Q: How can a small helical binder cover a greasy surface while also accommodating the charged side chains around it? The target is serine acetyltransferase from Micromonosporaceae.

Target sequence: MFDDLRAACRRDPALSGLAVLEVLLYPGVWAVWAHRVAHRLYRWRLPLLPRVLSQLTRLGTGIEIHPGARIGRRLFIDHGAGVVIGQTARIGDDVTMYHQVTLGARGWWTGGAAGRRHPVVGDRVVLGVGATLLGPIRVGDDARVGAHCLVVSDVAPGARLRAAAAVEDFDLHRPSRPTGPVKERT

Starting 69-residue binder: HFELELALLGIDMKEQFFYNMYMMNKMEREANPDLSESARKRSLEIEKILEGILEIIDKMRAIVEKAMQ

The two are predicted to dock like this:
Amino acid sequence: MFDDLRAACRRDPALSGLAVLEVLLYPGVWAVWAHRVAHRLYRWRLPLLPRVLSQLTRLGTGIEIHPGARIGRRLFIDHGAGVVIGQTARIGDDVTMYHQVTLGARGWWTGGAAGRRHPVVGDRVVLGVGATLLGPIRVGDDARVGAHCLVVSDVAPGARLRAAAAVEDFDLHRPSRPTGPVKERT
Amino acid sequence: HFELELALLGIDMKEQFFYNMYMMNKMEREANPDLSESARKRSLEIEKILEGILEIIDKMRAIVEKAMQ
């Protein structure tokens, strides 16, 4: 393993050095590493310590994962910041999520309901930038949730969700010119 | 028992490190259609190496999980 990497470094040193450094600078790696520890401490019923670790991690990475969340193998969080994963959330294996993704509960005053309040996300799901999943919904395996989707109902396996985008209204047969500002999109 | 739990934690952390490297390399390649042929070939070579490392980690996990039965 190290010998193979070293051979690649000799052929293109700038690429190899930056790749290793970039992994260690990726907040997603640190957030998941810290969560693996925090979740184990949480299951050992240690008071306060799992929450402290989770909050220190949020401070350093912008990624808030409640220690109670169950996260499968090989979670990739791209670009990091603004991610929130709630206490009863479950995430499967090989999930990709981008920044500003929320796995949250529906309504902060829905207290009194015991049990699962957060989404269950299957395997190989992709959650686009700013996707917001709320409540005890299920997102099936292989689903793709597009950027800025608000999801409050179950998603079928393999489904592809897209939020409405602002676009310029254009018709080749329309003679008039635009009469107002075009709405911005991200 | 406790040593096996620590081994699983270590395996989880190694898997996360190399998987992150794998995904970063793959996504950079896919996001840049103007990559030179030589840069594309290097990226694919690195991907193969990382896939091999992840397979070894899977085998190590299987051994530890069997020992925990």

A: The site mixes aliphatic and aromatic residues with arginines and acids, so both shape and charge are in play. All structures and binding effects here are computed, not measured. Each mutant is compared with the incumbent, the best design so far.

Q: The first mutant has N to F at position 20 and R to L at position 42. Binder N20 rests against target V29 and F76, while binder R42 grazes target D12. Are these edits tolerated without loss of affinity?

A: No, predicted affinity drops sharply. The new ring keeps those neighbours and adds target V23, Y26 and G28, while the leucine makes no lasting contact. The ring may crowd its site, but either edit could be responsible.

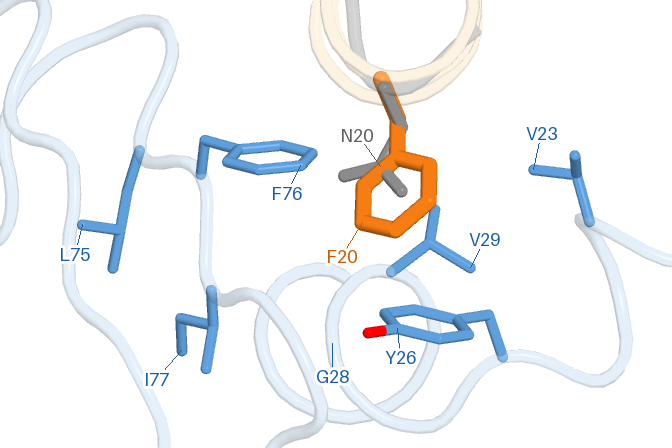
N to F at position 20 near target V23, Y26, V29 and F76, with the old side chain gray, the new one orange and target residues blue. Each close-up shows one of several predicted models, with close polar atoms joined by dashes; the discussion ignores those that don't recur across predictions.

Q: Take L to F at position 9 and E to Q at position 15. Binder L9 lies against target R36, V37 and R40; binder E15 forms salt bridges with target R73 and R74. Does binding rise?

A: No, predicted binding falls steeply. The phenylalanine misses target R40, which also loses its salt bridge to binder D12, and the glutamine merely touches target R74. Lost charge pairing probably outweighs new packing elsewhere, on target M1 and L15.

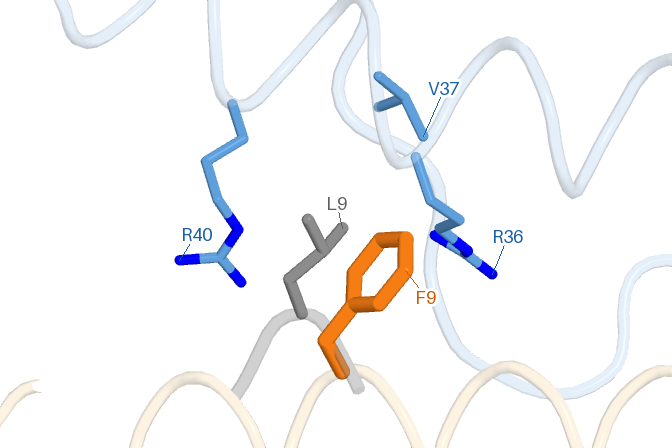
L to F at position 9, beside target R36, V37 and R40.

Q: Consider E to F at position 15 with F to V at position 18. The glutamate pairs with target R73 and R74; the phenylalanine has no stable partner. Should I expect binding to stay intact or change?

A: Expect a large change for the worse. The complex cannot be placed confidently, so the new contacts are unknown. Removing the acid is a plausible cause, though it is not the only edit.

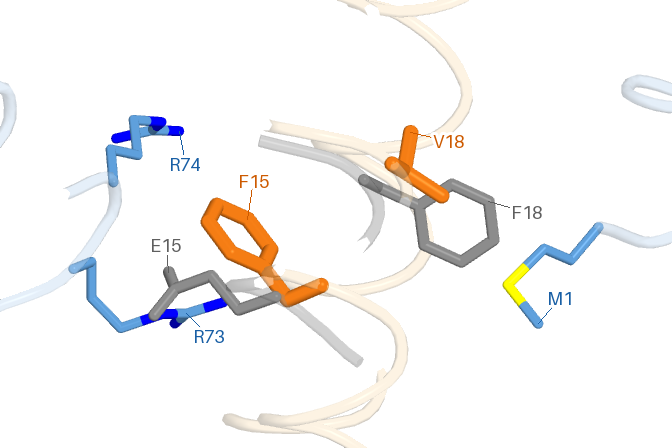
E to F at position 15 and F to V at position 18, with target M1, R73 and R74.

Q: Binder Y19 leans on target R74, and binder R42 skims target D12. Does affinity survive Y to R at position 19 with R to V at position 42?

A: No, predicted affinity is far lower, again without a reliable binding geometry. An arginine beside target R74 could be repelled. However, both mutants that replace binder R42 fare badly, so that residue may matter too.

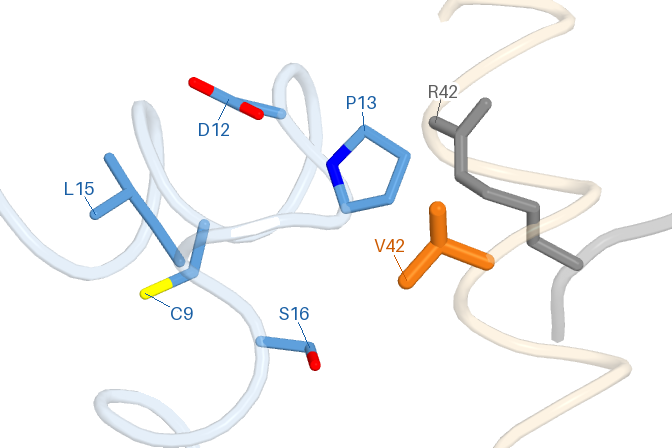
R to V at position 42, near target C9, D12 and L15.

Q: Determine whether binding rises after F to Y at position 18 and E to D at position 28. Neither original residue holds a steady target contact.

A: No, predicted binding stays about flat. Neither replacement engages the target, which probably explains why these conservative edits matter little. The starting design remains the incumbent.

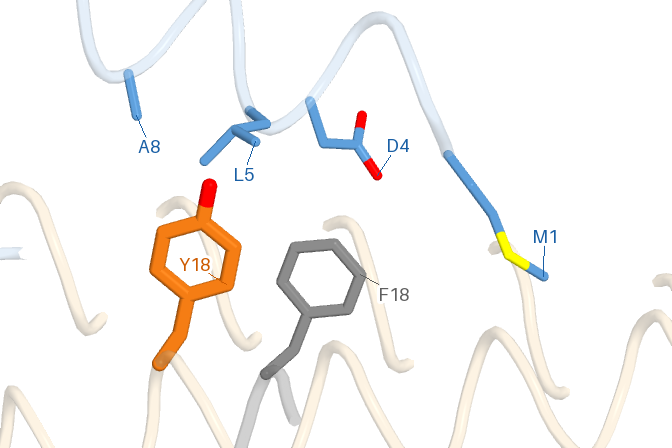
F to Y at position 18, with target M1, D4, L5 and A8.

Q: Binder L8 brushes target R40, and binder M23 sits against target F76. Should I expect L to Q at position 8 and M to Y at position 23 to alter binding?

A: Yes, predicted binding is much worse. Both replacements keep the old contacts, but binder M27 loses target F76. The stiffer, larger tyrosine may disturb neighbouring packing, though the glutamine could also contribute.

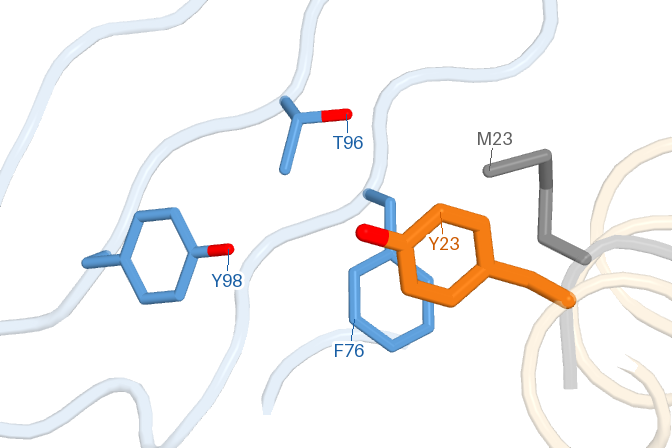
M to Y at position 23, near target F76, T96 and Y98.

Q: Are L to Q at position 9 and D to E at position 12 tolerated? The leucine covers target R36, V37 and R40, and the aspartate forms a salt bridge with target R40.

A: No, modelled affinity suffers a large loss. The glutamine hydrogen-bonds to target R40 but leaves R36 and V37, and the glutamate only grazes target R36 and R40. A hydrogen bond seems poor compensation for nonpolar packing and a well-placed charge.

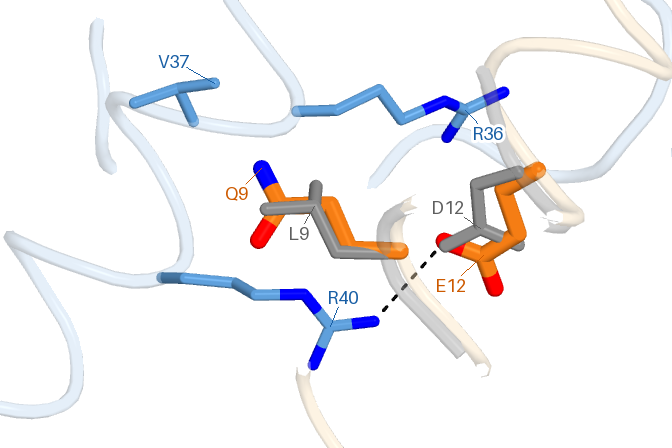
L to Q at position 9 and D to E at position 12, facing target R36, V37 and R40.

Q: Binder M13 meets target W33 through packing and a backbone hydrogen bond, while binder I46 scarcely reaches target L15. Does binding rise after M to F at position 13 and I to T at position 46?

A: Yes, predicted binding plainly rises, and this mutant becomes the incumbent. The phenylalanine contacts target W30 and W33; the threonine hydrogen-bonds to target D12 and touches A14. Binder L50 also settles against target L15. Broader aromatic packing and a hydroxyl suited to an acid could both help, and their shares cannot be separated.

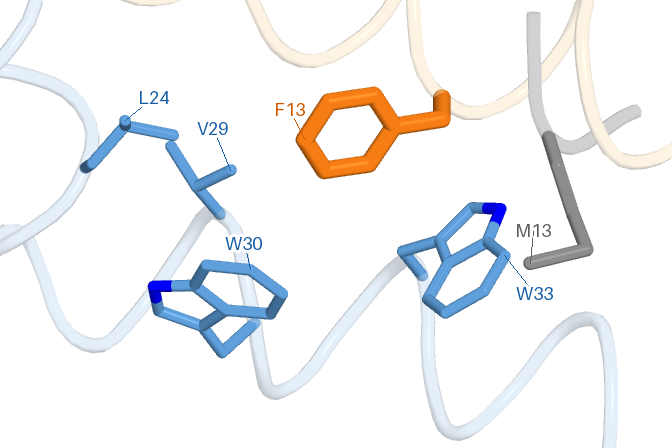
M to F at position 13, among target L24, V29, W30 and W33.

Q: On that incumbent, take K to L at position 14 and I to K at position 49. Binder K14 has no lasting contact; binder I49 lightly touches target A8, D12 and L15. Should I expect binding to hold or change?

A: Expect a clear change for the better. The new lysine forms a salt bridge with target D12, the leucine brushes target F2 and L5, and binder M60 reaches target M1. Charge pairing is an appealing explanation, although the leucine may contribute. Both edits carry forward into the new incumbent.

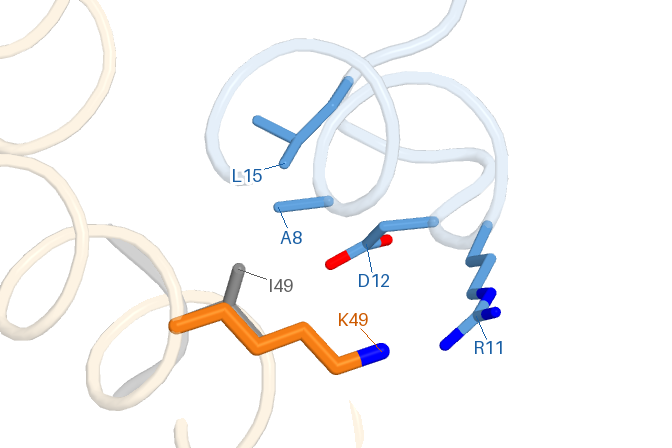
I to K at position 49, near target A8, R11, D12 and L15.

Q: Is affinity preserved after L to K at position 8 and N to D at position 20? The leucine just reaches target R40, and the asparagine nestles against target V29 and F76.

A: No, predicted affinity declines. The lysine puts positive charge near target R40. The aspartate keeps the packing and adds a hydrogen bond to the backbone of target V29. Repulsion, or the cost of shielding an acid from water, may outweigh that bond.

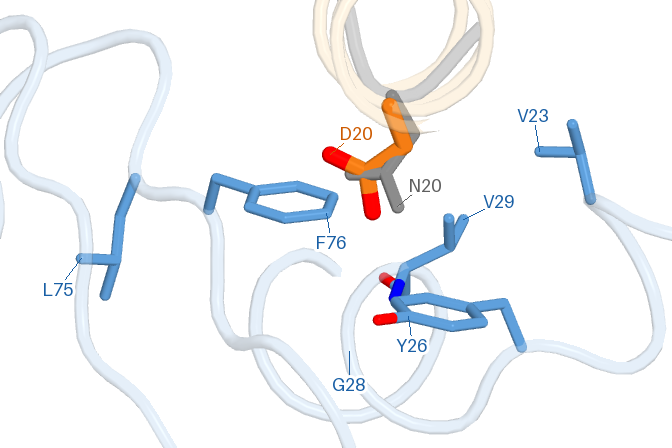
N to D at position 20, near target Y26, G28, V29 and F76.

Q: Binder E15 bridges target R73 and R74, while binder R61 lies against target R73 despite their like charges. Determine whether binding rises after E to I at position 15 and R to K at position 61.

A: No, it is predicted to fall. The isoleucine hardly touches target R74, and the lysine retains the like-charge encounter. Every mutant lacking binder E15 fares worse, suggesting its charge matters, though each carries another edit.

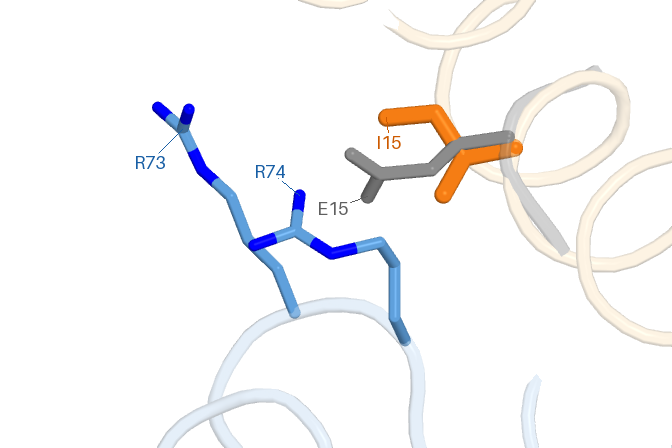
E to I at position 15, beside target R73 and R74.

Q: Binder E5 forms a salt bridge with target R40, and binder M21 contacts target L15, A19 and V23. Would E to R at position 5 and M to R at position 21 leave binding intact?

A: No, computed binding worsens. Binder R5 has no steady partner, and binder R21 trades nonpolar packing for a salt bridge with target E22. Binder L9 also loses target R36 and V37, and binder F13 loses target W30. The new pairing apparently cannot repay these losses.

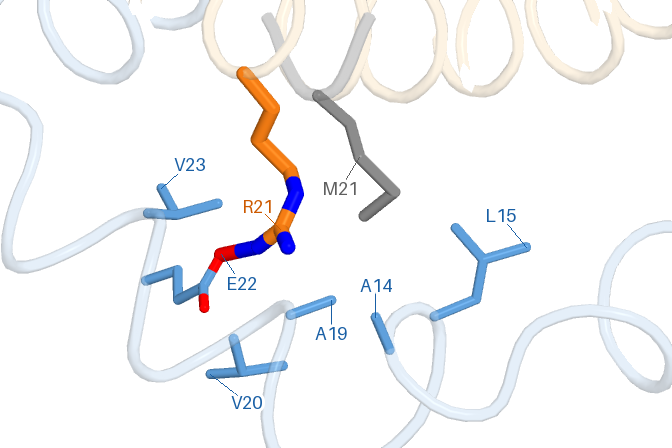
M to R at position 21, near target L15, A19, E22 and V23.

Q: Are G to A at position 10 and E to Q at position 47 tolerated? Neither old residue consistently touches the target.

A: Yes, with predicted affinity essentially unchanged. The replacements also stay clear of the target. Alanine generally suits helices better than glycine, but no benefit shows here, and the incumbent stands.

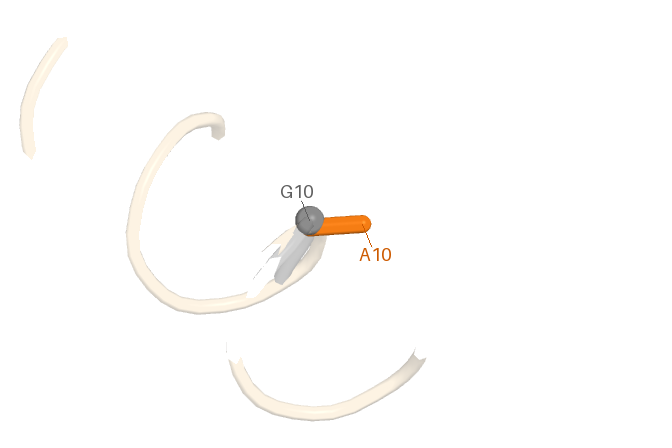
G to A at position 10, with no target residue close enough to draw.

Q: Does binding rise after A to S at position 31 with E to Q at position 47, both positions lacking stable target contacts?

A: No, modelled binding stays roughly level. Neither new residue gains a partner. A few contacts elsewhere lapse, including binder M21 with target L15, and the contacts do not explain why this costs so little.

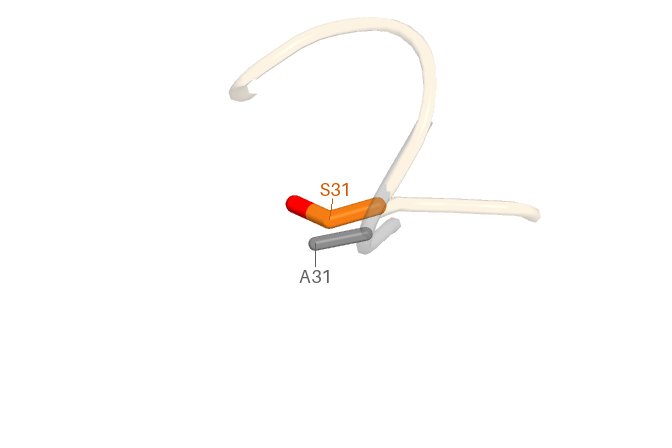
A to S at position 31, with no target residue within drawing range.

Q: In the incumbent, binder F18 touches target C9, and binder R61 adjoins target R73. Should I expect F to H at position 18 and R to Y at position 61 to change binding?

A: Expect it to stay about the same. The histidine loses target C9, while the tyrosine lies against target R73 without repulsion. Binder D58 gains a salt bridge with target R74, but packing on target A19 and M1 lessens. Gains and losses may cancel, and neither edit is kept.

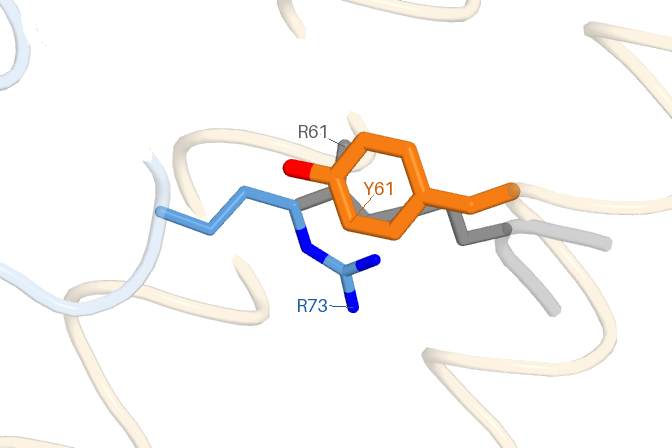
R to Y at position 61, beside target R73.

Q: Which design is best overall?

A: The ninth mutant, carrying binder F13, L14, T46 and K49. It has a confidently modelled interface and better predicted binding than the start.

Final sequence: HFELELALLGIDFLEQFFYNMYMMNKMEREANPDLSESARKRSLETEKKLEGILEIIDKMRAIVEKAMQ

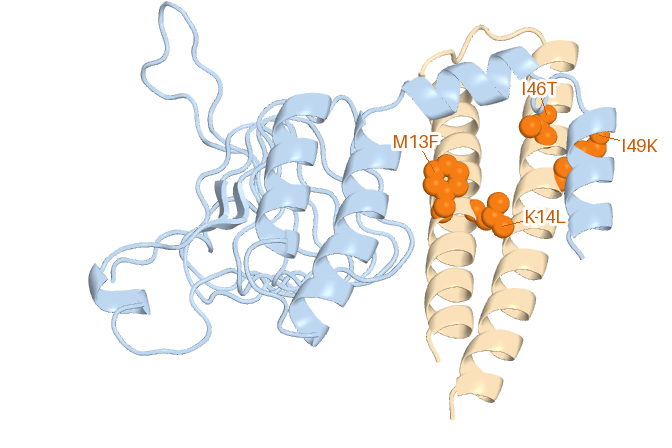
The whole final complex, with the target pale blue, the binder pale orange and side chains that differ from the start as orange spheres.

Q: What does this target want from a binder?

A: Since the edits come in pairs, individual preferences are inferences. The predictions favor a nonpolar core on the binder's first helix: leucine at 9 by target V37, phenylalanine at 13 against target W30 and W33, and methionines at 21 and 23 on target V23 and F76, respectively. Small, neutral asparagine suits position 20. Binder F17, M24 and M27 extend this surface but are untested.

Around that core, the predictions favor complementary polar groups: acids at binder positions 5 and 12 for target R40, glutamate at 15 for target R73 and R74, and threonine at 46 and lysine at 49 for target D12. Binder positions 10, 18, 28, 31, 47 and 61 appear to tolerate some variation.

They disfavor removing those acids, placing positive charge near the target's arginines, putting bulky rings at binder positions 9, 20 or 23, and giving up nonpolar packing for a new polar contact.